Researcher: The target is a rhodanese-like domain-containing protein from an Acidimicrobiales bacterium.

Target sequence: MDTGGGGEPQLRVIDIRPRDDRERTGVIEGSEHIGQLVLEWRLDPDSGASEGTAAHLDDHLVIVCNQGYSSSLAAAQLQQLGFARATDLDGGIEGWIGHGLPVVPPPAAGGGHGAS

Starting minibinder sequence: SMSTFERIEDFFDKFMDRNAPSPNSPDRIIRAYLAVNRILSRALLEAANSDDPAEVVRKAKAEVIEVLKKVDHPHAKRILEDLKDFDEFIKEL

In silico complex, binder last:
Amino acid sequence: MDTGGGGEPQLRVIDIRPRDDRERTGVIEGSEHIGQLVLEWRLDPDSGASEGTAAHLDDHLVIVCNQGYSSSLAAAQLQQLGFARATDLDGGIEGWIGHGLPVVPPPAAGGGHGAS
Amino acid sequence: SMSTFERIEDFFDKFMDRNAPSPNSPDRIIRAYLAVNRILSRALLEAANSDDPAEVVRKAKAEVIEVLKKVDHPHAKRILEDLKDFDEFIKEL
């Protein structure tokens, strides 16, 4: 289906897990971290709390948790906000690893939210 | 060293993650979990702007209890037991 003006929608893989979990398993390369409790605020450009993480409504958002439980619910909530292409990673990071797919160490802690 | 906001967010995220219901759970559990998520999200933002973040977290715990005590299901009882961790966390704030 057409993606609208401005070219292709962005694919964003968003890991919502706590730091300890991301350090324990690694993360999907190129994924970004947005905590579960601030996810909607950080992605919604109208929230006042996006801090440069806002998404466009037509972006393809793939939400990642450990087992696919909280990410499935988070994706459904994002769809209710208008992010029609929000989805979860089936089986979470554990499913990803179980299919033999690679993980990398998470980026250095603490630096992401206050960029520039 | 973590800010107060970061400490509370880390604590709440871990609580939510370990208590997340299966997507196949009864609707009443899923709705209760989402209500808890909303309560803790508001509490996190409120605590960031409060002179007494411990009181904000204490009030959030009470609100979560009110939601969960109305749900007759073993998972809700498990979450209620897990809420005891809030007491020690509040003392550390």

Modeller: All structures and binding outcomes here are computed predictions, not experimental measurements.

Researcher: The first step makes the binder swaps Met2Ala, Phe12Leu, Met16Phe and Pro23Tyr. What happens?

Modeller: The calculation strongly disfavors them. Originally, binder Phe12 in the first helix rests against target Leu37, and loop residue Pro23 against target Tyr69. Binder Met2 grazes target Arg19, while Met16 grazes target Gln36 and Leu37. The variant has no reliable placement, so its contacts cannot single out a cause.

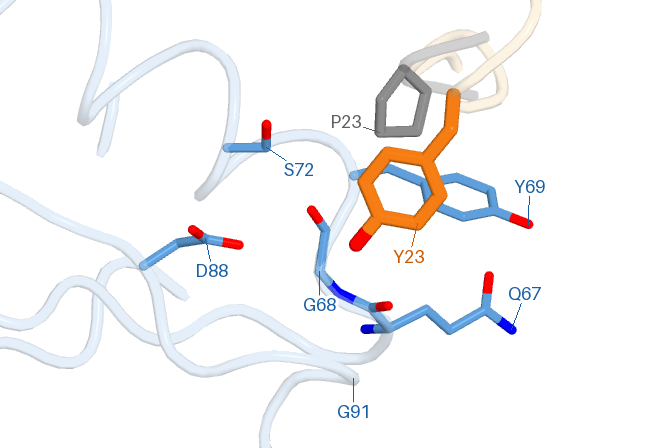
Pro23Tyr near target Tyr69, with the variant overlaid on the earlier pose, the old side chain gray, the new one orange and target residues blue. Only one of the repeated predictions is pictured each time, with dashes for its possible hydrogen bonds; a bond that most other predictions lack is treated as absent in the text.

Researcher: What about Asp13Asn, Leu40Tyr, Ser41Met and Arg42Met?

Modeller: That set is disfavored. Binder Asp13 originally meets target Pro18. On the second helix, Leu40 meets target Leu37, Ser41 hydrogen-bonds to that leucine's backbone and touches target Trp41, and Arg42 skims the same tryptophan. Methionine lacks serine's hydroxyl, which may matter, but the new pose is uncertain.

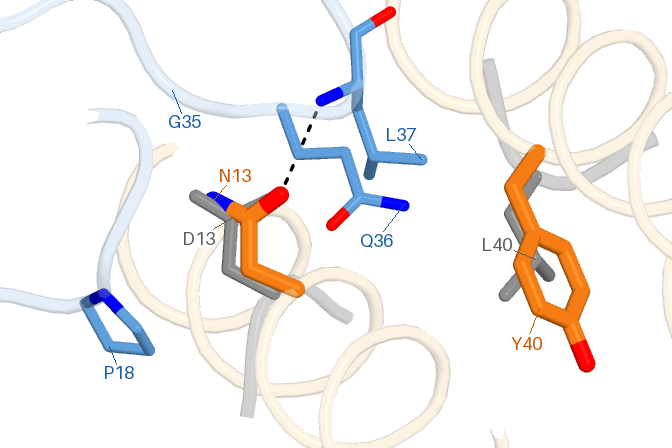
Asp13Asn and Leu40Tyr with target Pro18, Gly35, Gln36 and Leu37.

Researcher: And Ala20Lys alone?

Modeller: It is strongly disfavored. Ala20, in the binder's loop, lightly touches target Tyr69 and Ser70. With lysine, no dependable pose emerges, suggesting that a long, charged side chain is hard to accommodate there.

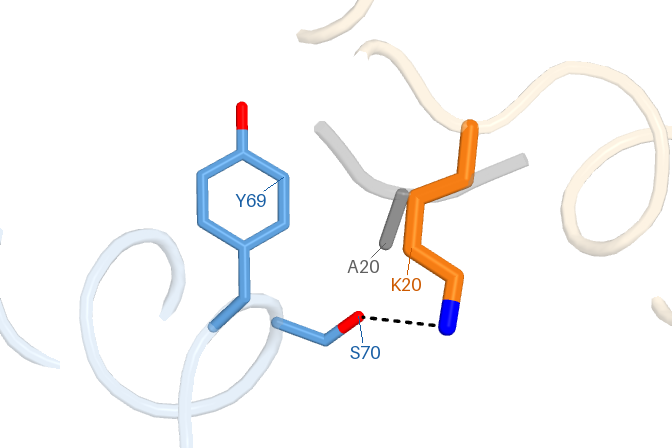
Ala20Lys beside target Tyr69 and Ser70.

Researcher: How does Phe12Val fare?

Modeller: The calculation disfavors it heavily. The binder's phenylalanine lies against target Leu37, whereas the valine variant cannot be placed with confidence. Valine is also hydrophobic, but probably too short to cover that leucine.

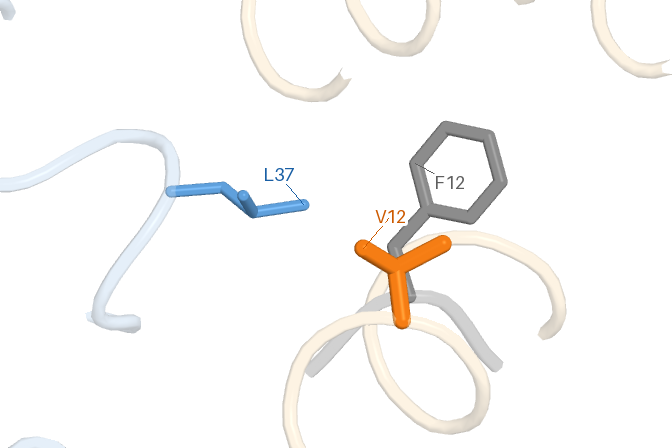
Phe12Val beside target Leu37.

Researcher: What does Leu40Pro do?

Modeller: This swap is strongly disfavored too, and leaves the binding arrangement unresolved. It removes a binder leucine that touches target Leu37. Proline also lacks the backbone hydrogen needed for helical bonding, so it may distort the second helix.

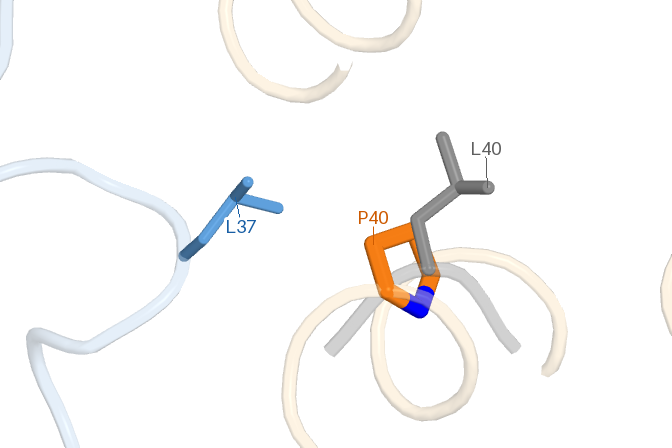
Leu40Pro beside target Leu37.

Researcher: Suppose Ala20Ile, Pro21Asn, Pro23Tyr and Leu44Lys come together.

Modeller: They are disfavored by a wide margin. Binder Pro21 and Pro23 originally sit against target Leu73 and Tyr69, respectively. Ala20 brushes target Tyr69 and Ser70, and Leu44 brushes target Leu37 and Val38. Losing both prolines could loosen the loop, and lysine brings charge toward a nonpolar patch, though no trustworthy pose confirms either idea.

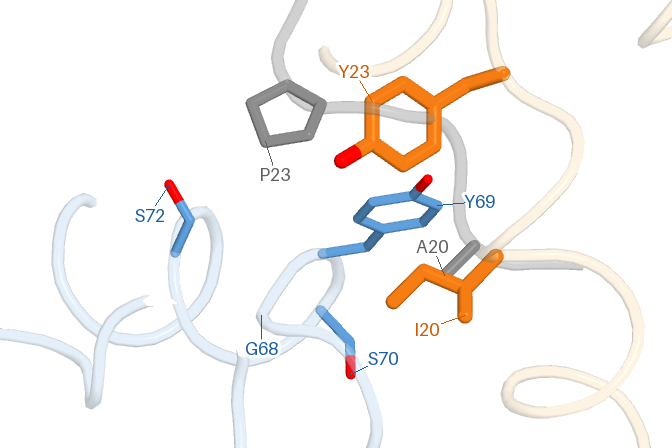
Ala20Ile and Pro23Tyr, overlaid on the earlier pose, near target Tyr69 and Ser70.

Researcher: What comes of Asp13Lys, Leu34Gln, Leu40Phe and Leu45Phe?

Modeller: The calculation strongly disfavors the combination. The original binder residues touch target Pro18, Gln77, Leu37 and Trp41, in that order. Aromatic rings might crowd places that suit leucine, but the variant's contacts are too uncertain to tell.

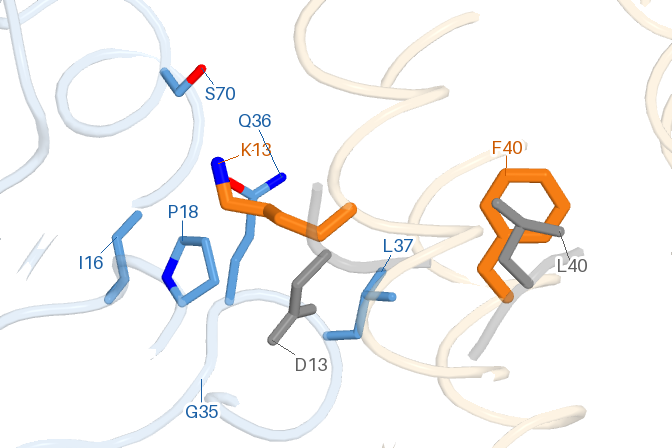
Asp13Lys and Leu40Phe near target Pro18, Gln36 and Leu37.

Researcher: And Asp13Ala with Ala20Arg?

Modeller: The pair is heavily disfavored, so the starting design remains the running best. It shortens the binder side chain beside target Pro18 and lengthens the one near target Tyr69 and Ser70, yielding no reliable pose. Arginine may cause the same trouble as lysine at position 20, although Asp13Ala could contribute.

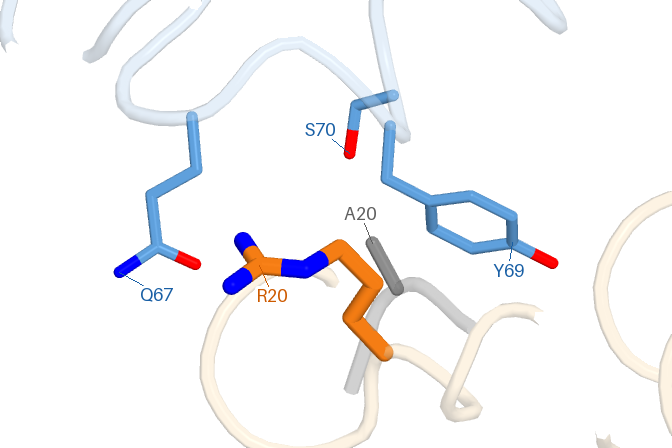
Ala20Arg with target Gln67, Tyr69 and Ser70.

Researcher: How does Ser22Asn fare?

Modeller: It is strongly favored by the calculation and gives the new running best. This binder loop position lies against target Tyr69 both before and after. The larger amide may fit the ring better or steady the loop, but the unchanged contact does not explain so large a gain.

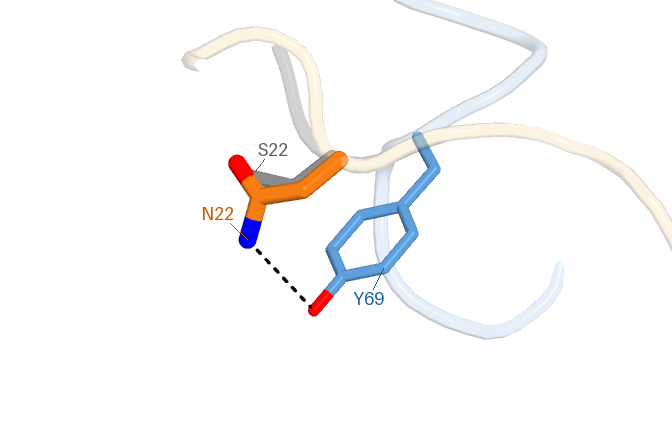
Ser22Asn beside target Tyr69.

Researcher: With Asn22 carried forward, what about Phe12Val, Asp13Trp, Asp17Asn and Leu44Trp?

Modeller: That step is strongly disfavored. In the running best, binder Phe12 and Leu44 touch target Leu37, Asp13 touches target Pro18, and Asp17 sits near the similarly charged target Asp21. Asparagine could ease that repulsion, yet the variant has no convincing placement. Shortening Phe12 and adding bulky tryptophans are both plausible costs.

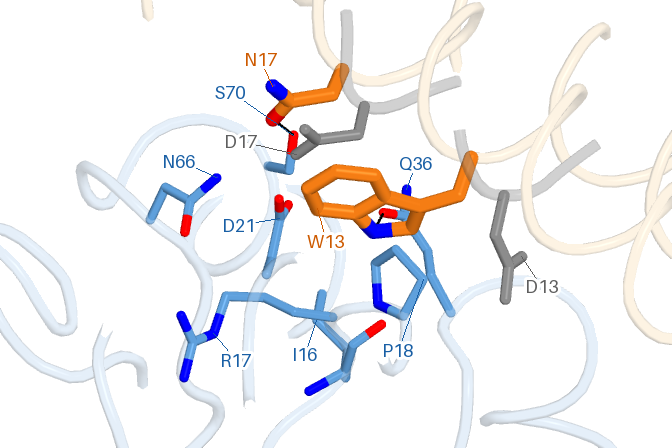
Asp13Trp and Asp17Asn near target Pro18, Asp21 and Asn66.

Researcher: And Phe12Val by itself on this running best?

Modeller: Again the calculation strongly disfavors it. The binder loses its ring beside target Leu37, and its pose becomes uncertain. Asn22 apparently cannot compensate for that loss.

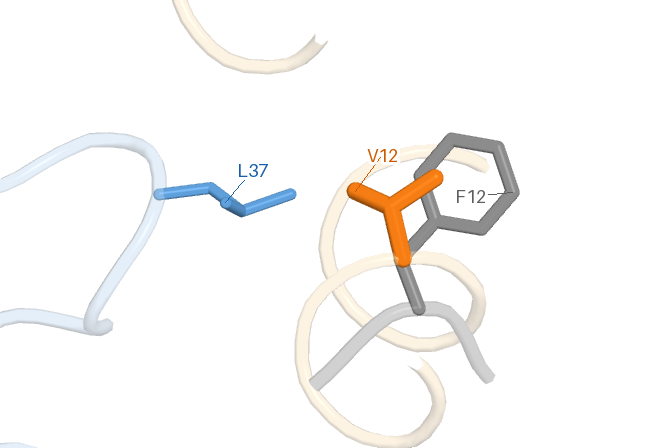
Phe12Val next to target Leu37.

Researcher: What happens with Met2Asp, Met16Gly, Ile30Val and Leu44Ile?

Modeller: They are heavily disfavored. Binder Asp2 loses methionine's faint contact with target Arg19. Gly16 grazes target Gln36 but no longer Leu37, and Val30 only skims target Leu73, where isoleucine sits snugly. Ile44 keeps target Leu37 and adds Val38 and Trp41.

Elsewhere, binder Glu9 gains target Val38, while Asp13 reaches target Gly35 and hydrogen-bonds to the Gln36 backbone. However, binder Asn37 loses its hydrogen bond to target Gln36, and Ser41 its packing against target Leu37. The added contacts seem not to repay those lost, and glycine may also destabilize the first helix.

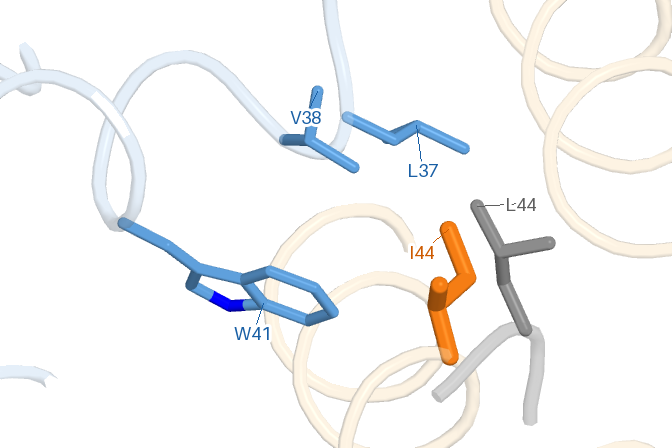
Leu44Ile with target Leu37, Val38 and Trp41.

Researcher: How about Ser3Asn and Asp10Glu?

Modeller: The calculation favors them, and both join the running best. Binder position 3 has no lasting target contact either way, nor does Asp10. Glu10, one carbon longer, reaches target Pro18 and Arg19 and hydrogen-bonds to the backbone of Arg19 and Asp20. Those bonds plausibly outweigh repulsion from target Asp20, though neither swap is tested alone.

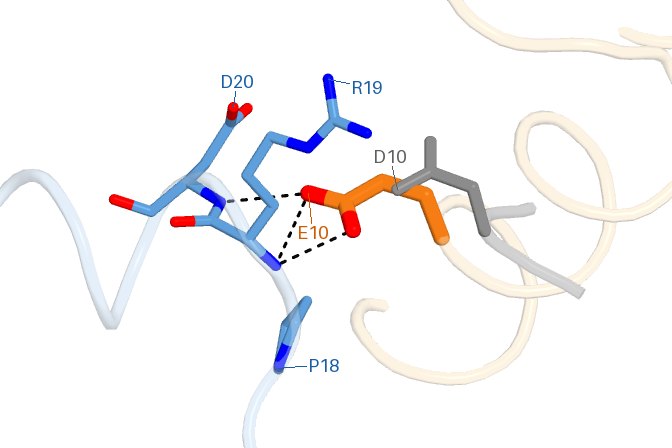
Asp10Glu with target Pro18, Arg19 and Asp20.

Researcher: What follows from Phe5Trp, Asp17Ser, Ala47Ile and Ala48Leu?

Modeller: This set is favored, and all four carry forward. Binder Trp5 settles against target Val38, which phenylalanine only grazes. Ser17 touches target Pro18, giving up aspartate's hydrogen bond to target Asn66 but removing a negative charge near target Asp21. Leu48 reaches target Trp41, unlike alanine, while position 47 still makes no steady contact. Binder Met16 and Asn37 also close onto target Leu37. Broader hydrophobic coverage and less repulsion could both help, but the credit cannot be divided.

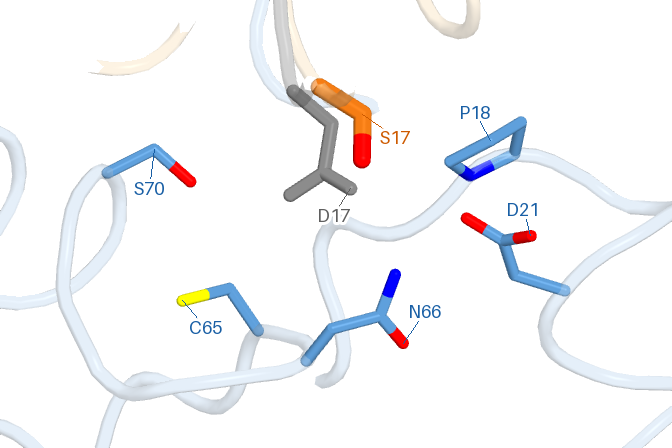
Asp17Ser near target Pro18, Asp21 and Asn66.

Researcher: And Phe12Leu, Met16Gln, Leu34Ala and Leu44Ile?

Modeller: The calculation disfavors them strongly. Binder Phe12, Met16 and Leu44 all touch target Leu37 in the running best, and Leu34 meets target Gln77. The variant cannot be placed reliably, perhaps because so much of that hydrophobic cluster changes shape or polarity at once.

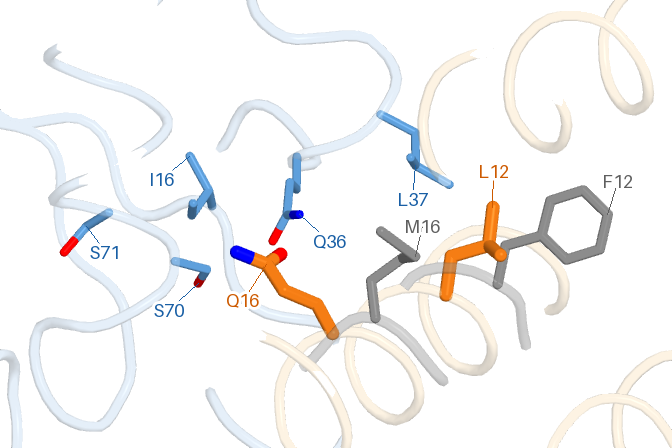
Met16Gln and Phe12Leu, overlaid on the earlier pose, near target Gln36 and Leu37.

Researcher: What about Glu10Met with Asn37Glu?

Modeller: The pair is disfavored, leaving the running best unchanged. Binder Met10 loses all of glutamate's steady contacts, including the backbone hydrogen bonds. Binder Glu37 retains target Gln36 and Leu37 and adds a hydrogen bond to target Gln77. Binder Pro21 shifts from target Leu73 to Tyr69, which Ile30 also gains, while Met2 and Lys14 lose their packing against target Arg19 and Asp20. This fits a useful role for Glu10 without isolating it.

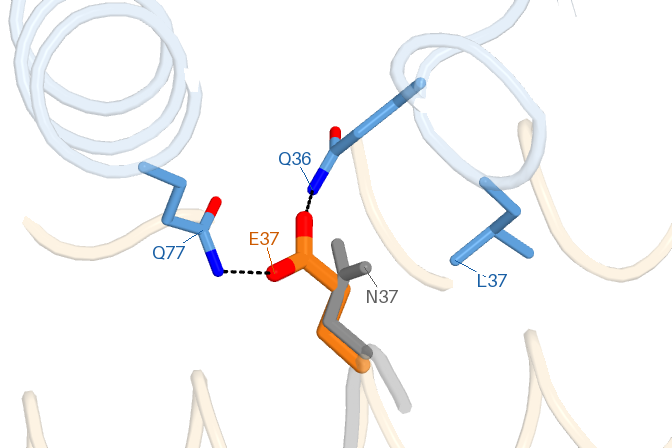
Asn37Glu with target Gln36, Leu37 and Gln77.

Researcher: Which design is best overall?

Modeller: The one carrying Ser3Asn, Phe5Trp, Asp10Glu, Asp17Ser, Ser22Asn, Ala47Ile and Ala48Leu. The calculation strongly favors it over the start and predicts its interface with confidence.

Final sequence: SMNTWERIEEFFDKFMSRNAPNPNSPDRIIRAYLAVNRILSRALLEILNSDDPAEVVRKAKAEVIEVLKKVDHPHAKRILEDLKDFDEFIKEL

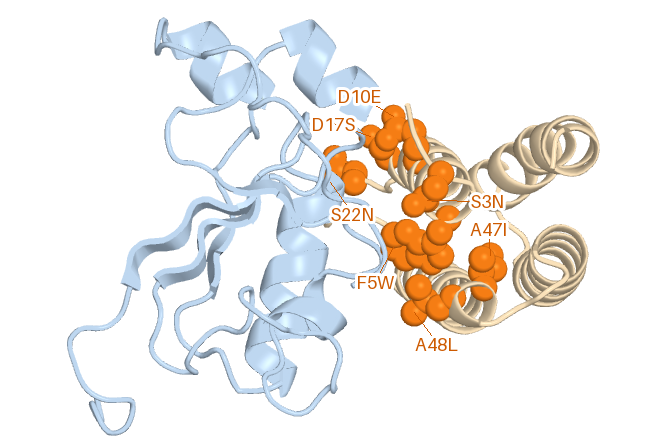
The whole final complex, with the target pale blue, the binder pale orange and side chains that differ from the start as orange spheres.

Researcher: What does this target want from a binder?

Modeller: The predictions favor hydrophobic cover around target Leu37, supplied by binder Phe12, Met16, Leu40 and Leu44. The best design extends it with Trp5 against target Val38, and Leu45 and Leu48 against target Trp41. Polar binder residues border this patch: Tyr33 and Asn37 hydrogen-bond to target Gln36, and Ser41 to the target Leu37 backbone.

Near target Tyr69, binder Asn22 is the clearest single gain, flanked by prolines that touch target Leu73 and Tyr69. Along target Pro18 to Asp21, the favored design has Glu10 reaching the backbone, Lys14 forming a salt bridge with target Asp20, and a neutral Ser17. The support for Trp5, Glu10, Ser17 and Leu48 comes only from combined swaps.

The predictions argue most directly against shrinking binder Phe12 to valine, placing proline at helical position 40, and replacing the small Ala20 with a long, positively charged side chain.